Mutations in an antibody Fv modelled against the ubiquinol-cytochrome c reductase iron-sulfur subunit

The target is the ubiquinol-cytochrome c reductase iron-sulfur subunit from Pseudomonadota.

Target sequence: MNNKGVDKSKRQFLTTALTVVGAVGSGYLAIPFLAQMQPSVKAMAAGAPVEVDISKIETGQLIRIAWRGKPVWILNRTPEVLTTLKSLDNELRDPLSNESNQPPSSKNPGRSIKPEIFVAVGLCTHLGCSPTFRPEIAPNDLGEQWKGGFFCPCHGSWFDLAGRVYRGVPAPSNLEIPPYRYVTDTRIIVGESSEEKKA

Starting Fv, with heavy (HC) and light (LC) chains each numbered sequentially: VH: QVQLQQSAAELARPGASVKMSCKASGYTFTGYRIHWVKQRPGQGLEWIGYIMPISGYTEYNQNFKDKTTLTADKSSSTAYMQLNSLTSEDSAVYYCARSYVTLLLEYWGQGTLVTVSA VL: DIVLTQSPASLAVSLGQRATISCRASESLLGSDYNYLNWFQQTPGQPPKLLIYGASKLKSGVPARFSGSGSGTDFSLNIHPMEEDDTAMYFCQQDYKTPLTFGGGTKLEIK

Predicted structure:
């Protein structure tokens, strides 16, 4: 099984993944610790695609899943969010996602297959901190011009609700969009691109 | 009313340090950057850097990174700039200015004059 | 660093006539659909005052006799008709990349 998609924040995540899954000490520790793990469960948790029922995600709600040792966000965006995204391009570093990581199916203004469901890797592209979901308009700490987005508390990087990074913040690129596809209108699978369909 | 009120003029000797302030009012201090700009008499404008008060993150013009230190106090809505190891070339007016997520310097303080003389 | 070259360094214009100040950038200031070039006016003893942003957008409260044009690397500020209150220094400034940089300035006077 070849897992594609080398992690952009490799050093930070690979350290975590290596401590959980790594081969270090396998030569002498393999016997009792691996025997306690169920074969079908242990391999699947780290790298397998993840199927998600999105019908249970309310409008405006964000949920988190784990995929390849990384947090993945799934957000059901309101119509107001979609309208706001159209107005932001001149405030953004990479408004067309030309220098950011996403599948071809998500290279569009909403960075999604369908506009209402946003799927992203929840790691800041600066140094891999976890941004906070900040959907509120004009909160008392982000200023009256804030229109909803993600805020990274480590160094103050700002992202819109398509994960597009603002100019003049430390993060260099948009949030990563993982490969994903719809299985049905109400279910997606994270870890498989729509471009990977087989005949 | 957005207002940036800067501290009084400073007279200093070579080799000393000065710390000036920029007190913000009329807006949410933590939601905006504070920039600092130098202007020597009869000369152009040089951007020094900015601070993001919400996180304390700073970015400096390389020409000033060893000369200046930018800080902010969220509780008093005040940004500070310290100039170190003063020389006569540091004699200038220093402005603070505000920007949002873009880098547009829309609102400016009145300036703080620093005079360095033996 | 992006270098901004203003010309002329000094300009005298008769009342009621057109003043034109040029600014050339060492690299393109055009992102997506927006030019990251601003114009400031400064009178003696005062901070710079923003006139034009995004190359051509007039800041609220600035008289319509000020206008900006240009794209990419070549930009102009126009003042027409020239009035006495317009005697000042004028700076172009880019906010495309840090470090933010300013042009050398143009001294505008009544002829």
């Amino acid at each position: 099984m070849n897992n594609k998609g080398v992690d952009k924040s490799k050093r930070q995540f690979l350290t975590t993944a290596l401590t959980v899954v790594g081969a270090v000490g396998s030569g002498y520790l393999a016997i009792p610790f691996l025997a306690q793990m169920q074969p079908s469960v242990k391999a699947m948790a780290a790298g397998a695609p993840v199927e998600v029922d999105i019908s249970k995600i309310e409008t405006g709600q964000l949920i988190r899943i784990a995929w390849r040792g990384k947090p993945v966000w799934i957000l059901n965006r309101t119509p107001e969010v979609l309208t706001t995204l159209k107005s932001l391009d001149n405030e953004l570093r990479d408004p067309l996602s030309n220098e950011s990581n996403q599948p071809p199916s998500s290279k569009n203004p909403g960075r999604s297959i369908k506009p209402e469901i946003f799927v992203a890797v929840g790691l800041c592209t600066h140094l891999g901190c976890s941004p906070t979901f900040r959907p509120e308009i004009a909160p008392n700490d982000l200023g009256e011009q804030w229109k909803g987005g993600f805020f990274c508390p480590c160094h103050g990087s700002w992202f819109d609700l398509a994960g597009r990074v603002y100019r003049g913040v430390p993060a260099p690129s948009n949030l990563e969009i993982p490969p994903y596809r719809y299985v049905t209108d109400t279910r997606i699978i994270v870890g498989e691109s729509s471009e990977e369909k087989k005949a | 009313q957005v207002q940036l009120q800067q501290s009084a003029a400073e007279l200093a000797r070579p080799g000393a340090s000065v710390k000036m302030s920029c007190k913000a009012s009329g807006y949410t201090f933590t939601g905006y950057r504070i920039h600092w700009v130098k202007q020597r008499p009869g000369q152009g404008l040089e951007w020094i850097g900015y601070i993001m008060p919400i996180s304390g993150y700073t970015e400096y013009n390389q020409n000033f990174k060893d000369k200046t230190t930018l800080t902010a106090d969220k509780s008093s809505s005040t940004a500070y700039m310290q100039l170190n190891s003063l020389t006569s070339e540091d004699s200038a007016v220093y402005y603070c200015a505000r920007s949002y997520v873009t880098l547009l310097l829309e609102y400016w303080g009145q300036g703080t004059l620093v005079t360095v003389s033996a | 660093d992006i270098v901004l070259t203003q010309s002329p360094a000094s300009l005298a214009v008769s009342l009621g006539q057109r003043a034109t100040i040029s600014c050339r950038a060492s690299e393109s200031l055009l992102g997506s659909d927006y030019n990251y070039l601003n114009w400031f006016q400064q009178t003696p003893g005062q901070p710079p005052k923003l006139l034009i942003y995004g190359a051509s957008k007039l800041k609220s409260g600035v008289p319509a006799r000020f206008s900006g044009s240009g794209s990419g690397t070549d930009f102009s500020l126009n003042i027409h008709p020239m009035e006495e209150d317009d005697t000042a220094m004028y700076f172009c400034q880019q906010d495309y990349k840090t470090p933010l940089t300013f042009g050398g300035g143009t001294k505008l006077e009544i002829k």

All structures and binding effects described here are computed predictions, not laboratory measurements.

As a result of HC G31I, in CDR-H1, predicted affinity decreases. HC Gly31 forms a backbone-to-backbone hydrogen bond with target Asp141. The variant cannot be placed reliably on the target, so its contacts are unknown, but a branched side chain may crowd this close approach. The starting design remains the current lead.

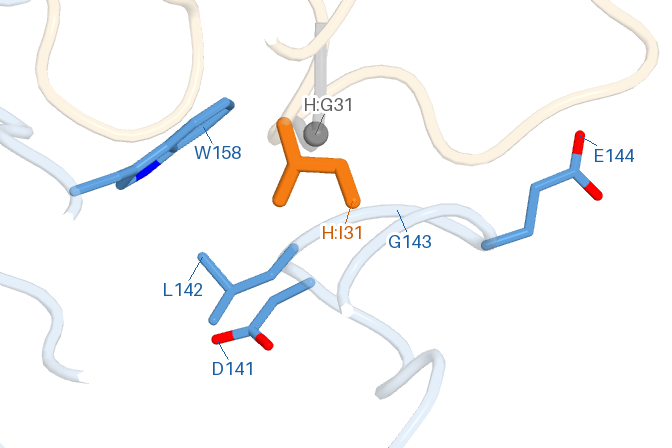
HC G31I overlaid on the earlier pose near target Asp141 and Gly143, with the old side chain gray, the new one orange and target residues blue. Here and below, any dashes link polar atoms that lie close in one sampled model; the text goes by what most predictions agree on, which may be fewer bonds.

Following HC Y32L and HC S55D, the target is predicted to be bound far more weakly than by the current lead. HC Tyr32 lies against target Gly143 and hydrogen-bonds to Gln145, while HC Ser55, in CDR-H2, bonds to the backbone of target His155. Leucine lacks the hydroxyl and aspartate adds a charge, but the variant's placement is uncertain and neither mutation can be singled out. Both are discarded.

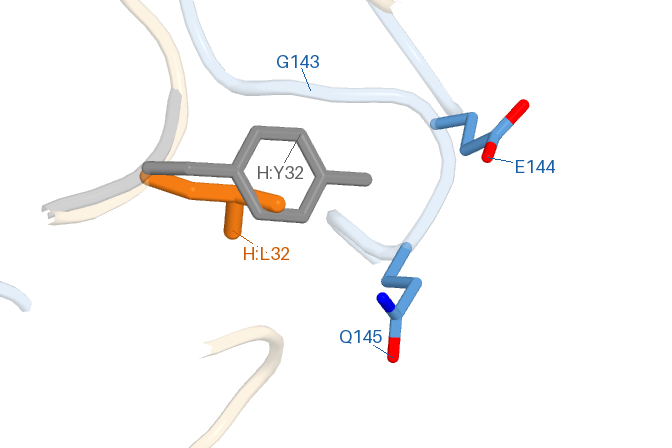
HC Y32L overlaid on the earlier pose near target Gly143, Glu144 and Gln145.

Here HC G31M is examined. Modelled binding is diminished by it, and it is dropped. Again no dependable complex emerges. Since flexible methionine and branched isoleucine both fall short, the backbone bond to target Asp141 probably favors the small size or conformational freedom of glycine.

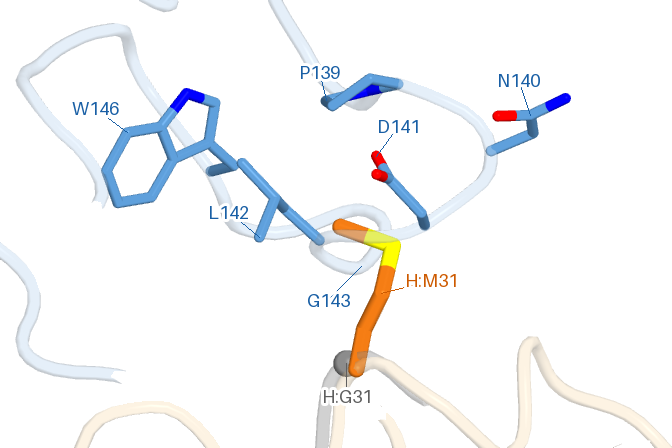
HC G31M overlaid on the earlier pose near target Asn140, Asp141 and Leu142.

Variant LC D95N, in CDR-L3, has much higher predicted affinity and becomes the current lead. LC Asp95 makes no consistent target contact, whereas the asparagine hydrogen-bonds through its backbone to target Arg167. HC Met52 also reaches target Val169, while HC Arg33 loses its close fit against Gly168. Removing a negative charge near an arginine is not an obvious gain. The neutral amide may let the loop settle differently, although the contacts only partly explain so large an effect.

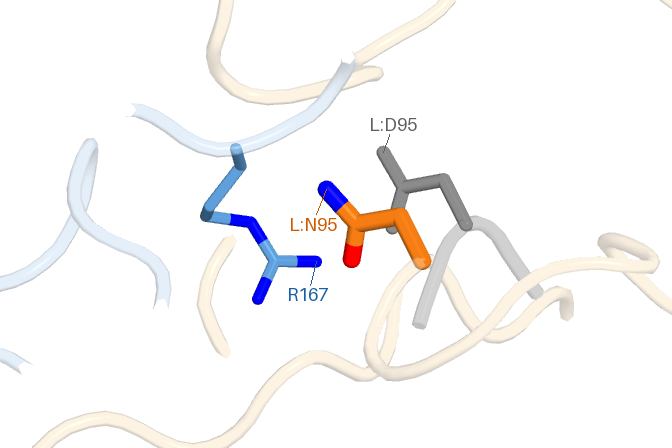
LC D95N beside target Arg167.

Carrying HC M52I and LC G31L, the binder is improved in predicted binding, and both mutations are kept. HC Met52 rests against target Gly156 and Val169, and the shorter isoleucine only grazes this area. In CDR-L1, LC Gly31 has no regular partner, but leucine meets the nonpolar ring of target Pro95. That new hydrophobic contact is a plausible source of the gain, though the mutations are not tested separately.

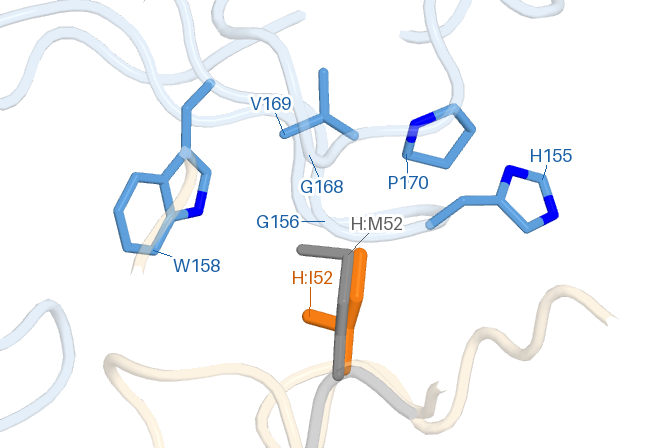
HC M52I near target His155, Gly156, Val169 and Pro170.

As a result of HC V101P, in CDR-H3, computed affinity falls, and the current lead stands. Like valine, proline sits against target Trp158 and Tyr166 and keeps a backbone bond with Gly168. The losses lie elsewhere: HC Thr28 no longer bonds to target Glu144, nor HC Tyr100 to the Gln145 backbone. The rigid ring may shift the neighboring tyrosine.

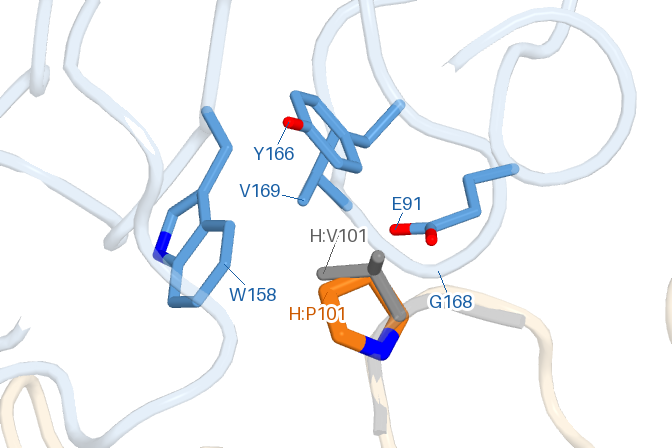
HC V101P near target Trp158, Tyr166 and Gly168.

Following HC T28S, in CDR-H1, the target is expected to be bound about as well as by the current lead. Threonine contacts target Asp141 and Gly143 and hydrogen-bonds to Glu144, while serine bonds to the Asn140 backbone instead. HC Tyr32 and HC Tyr100 also change partners along this target loop, suggesting that it offers comparable alternatives. Threonine is retained.

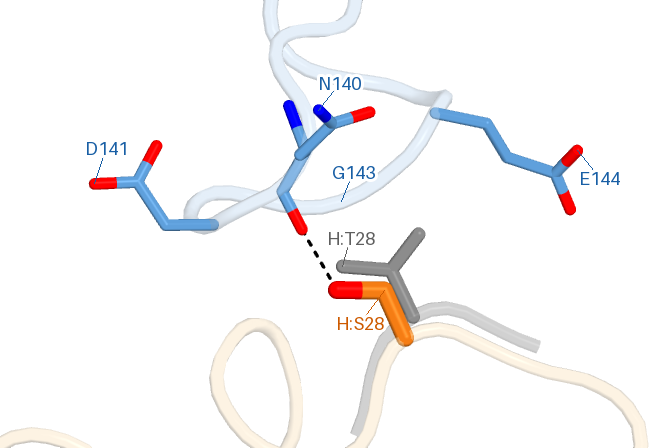
HC T28S near target Asn140, Asp141, Gly143 and Glu144.

Here HC Y100L and LC Y34N are examined together. They reduce predicted binding and are set aside. HC Tyr100 bonds to the backbone of target Gln145 and Trp146 and touches Trp158, whereas leucine keeps only a contact with Gln145. LC Asn34 meets target Asn90, as the tyrosine does. Bonds from CDR-H1 to target Glu144 also disappear. The lost polar contacts may matter, but the share of each mutation is unresolved.

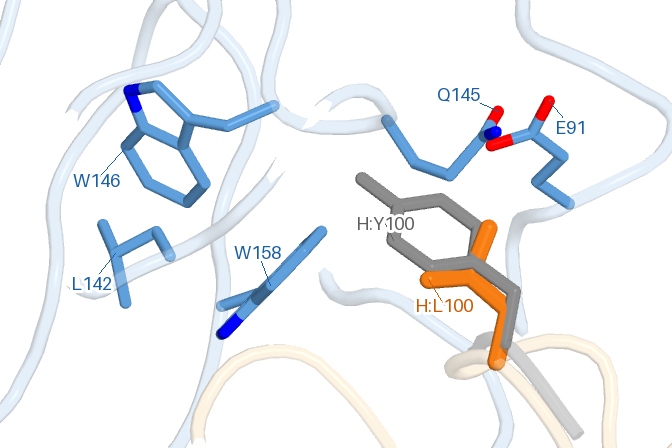
HC Y100L near target Gln145, Trp146 and Trp158.

Variant HC R33H with HC T102N shows higher predicted affinity and becomes the current lead. In CDR-H1, histidine preserves arginine's hydrogen bond to the target Gly168 backbone and adds a contact with Trp158, which may suit its compact ring. In CDR-H3, asparagine lies against target Glu91, as threonine does. HC Tyr50 gains a bond to target Gly168 and LC Tyr36 to Arg167, while HC Tyr100 loses its bond to Trp146. The pair appears to tighten the fit around target Arg167 and Gly168.

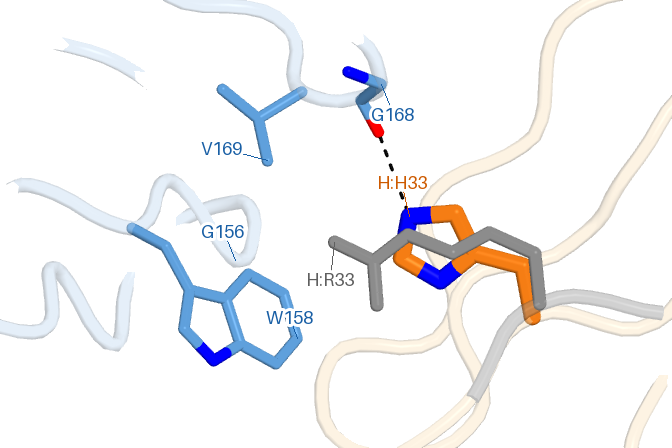
HC R33H near target Trp158, Gly168 and Val169.

Carrying LC Y34R, in CDR-L1, the binder is impaired in modelled binding, so tyrosine stays. Arginine keeps the contact with target Asn90 and adds a hydrogen bond to it. However, LC Tyr36 loses its contact with that residue and its bond to target Arg167, and HC Tyr32 leaves Gln145. The new bond apparently does not repay the disturbance to neighboring contacts.

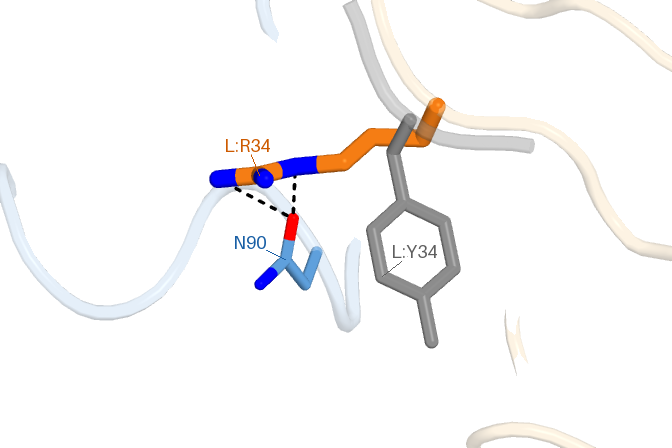
LC Y34R beside target Asn90.

As a result of HC Y100P and HC V101P, predicted affinity increases, and both enter the current lead. HC Pro100 gives up tyrosine's contact with target Glu91 and its bond to Gln145, which it now only brushes. HC Pro101 stays against target Trp158 and Tyr166 and extends its backbone bonding from Gly168 to Arg167. HC Asn102 gains a bond to target Glu91, although HC Thr28 releases Glu144. Since HC V101P alone was unfavorable in an earlier background, its effect seems to depend on its neighbors. Consecutive prolines may hold CDR-H3 in a complementary shape.

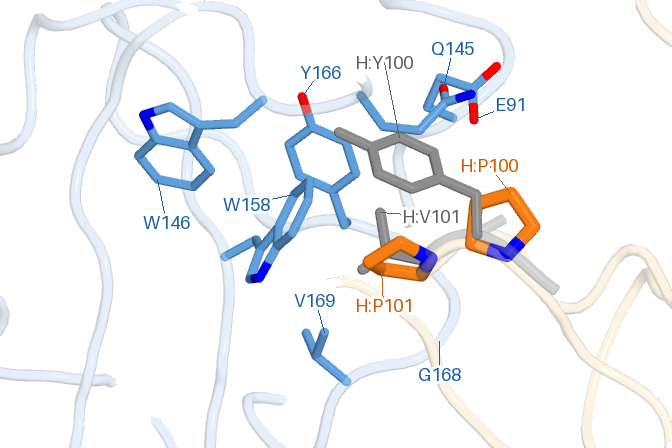
HC Y100P and HC V101P near target Gln145, Trp158, Tyr166 and Gly168.

Following HC S55H and HC P101V, the target is predicted to be bound much less well, and neither is adopted. Histidine exchanges serine's bond to the target His155 backbone for bonds to Pro153 and Cys154. Valine keeps the contacts with target Trp158 and Tyr166 but lacks the backbone bond to Arg167, and HC Gly31 loses its bond to Asp141. Extra bulk in CDR-H2, a looser CDR-H3, or both could be responsible.

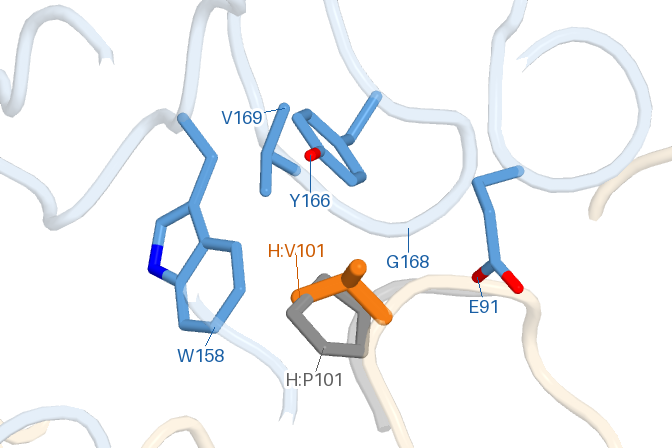
HC P101V near target Trp158, Tyr166 and Gly168.

Here HC S55Q and LC Y36Q are examined. Computed binding is weakened, leaving the current lead in place. HC Gln55 bonds to the backbone of target Cys154 instead of His155. LC Gln36, in CDR-L1, still bonds to target Asn90 and Arg167, as tyrosine does. Despite some gains elsewhere, backbone bonds are lost from HC Gly31 to target Asp141 and from HC Pro101 and LC Tyr96 to Arg167. Either mutation might displace these anchors.

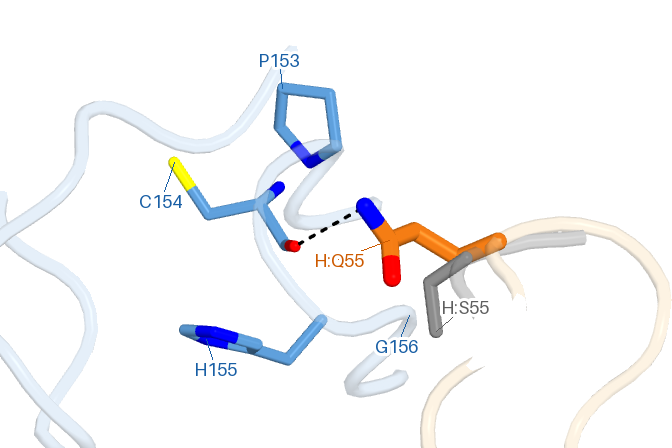
HC S55Q near target Pro153, Cys154 and His155.

Variant HC N102T has lower predicted affinity than the current lead and is not kept. Threonine still touches target Glu91 but lacks asparagine's hydrogen bond to it. Backbone bonds from HC Gly31 to target Asp141 and from HC Pro101 and LC Asn95 to Arg167 vanish too. This single reversion supports asparagine in the present background, perhaps because its amide reaches the carboxylate more easily.

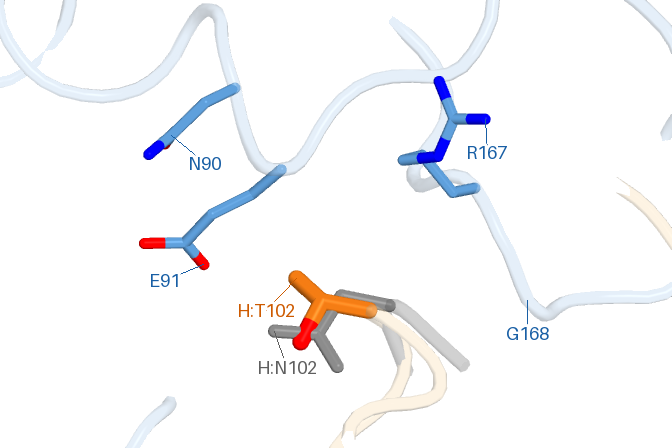
HC N102T near target Asn90, Glu91 and Arg167.

Carrying HC H33F and HC Y50R, the binder is essentially unchanged in predicted binding, and the current lead is retained. Phenylalanine replaces histidine's hydrogen bond to target Gly168 with a nonpolar contact, while arginine, in CDR-H2, preserves tyrosine's bond to that backbone. HC Pro101 and LC Asn95 lose their bonds to target Arg167, and the contacts do not explain why this costs so little.

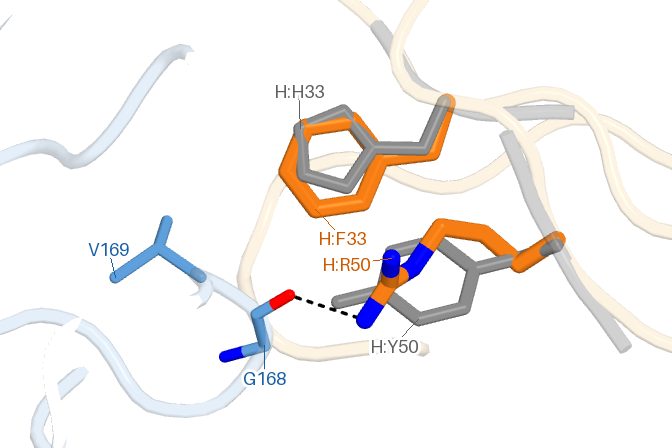
HC H33F and HC Y50R near target Gly168 and Val169.

The best design overall carries HC R33H, M52I, Y100P, V101P and T102N with LC G31L and D95N. It is predicted to bind far better than the starting Fv, with a confidently modelled interface.

Final sequence: VH: QVQLQQSAAELARPGASVKMSCKASGYTFTGYHIHWVKQRPGQGLEWIGYIIPISGYTEYNQNFKDKTTLTADKSSSTAYMQLNSLTSEDSAVYYCARSPPNLLLEYWGQGTLVTVSA VL: DIVLTQSPASLAVSLGQRATISCRASESLLLSDYNYLNWFQQTPGQPPKLLIYGASKLKSGVPARFSGSGSGTDFSLNIHPMEEDDTAMYFCQQNYKTPLTFGGGTKLEIK

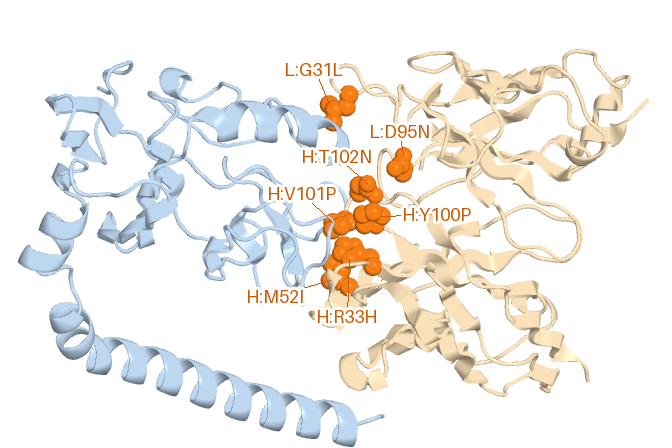
The final complex, with the target pale blue, the binder pale orange and side chains that differ from the start as orange spheres.

The predictions favor a binder centered on target Arg167 and Gly168. Arg167 receives backbone bonds from HC Pro101, LC Asn95 and LC Tyr96 and a further bond from LC Tyr36, with neutral asparagine strongly preferred to aspartate at LC 95. Gly168 takes hydrogen bonds from HC His33 and HC Tyr50, though other side chains are tolerated there. CDR-H3 fares best with paired prolines, the second against target Trp158 and Tyr166, followed by an amide for Glu91. Around this center, the favored design offers nonpolar side chains to target Pro95 (LC Leu31), Pro170 (HC Ile52) and Phe151 (HC Ile54), tyrosine to Asn90 (LC Tyr34), and glycine to the Asp141 backbone (HC Gly31).

The models disfavor bulky residues at HC 31, arginine at LC 34, and proline at HC 101 next to HC Tyr100. Serine is the safer choice at HC 55, beside target His155, although its replacements all came with a second mutation. An added hydrogen bond is not expected to help when it displaces established contacts nearby.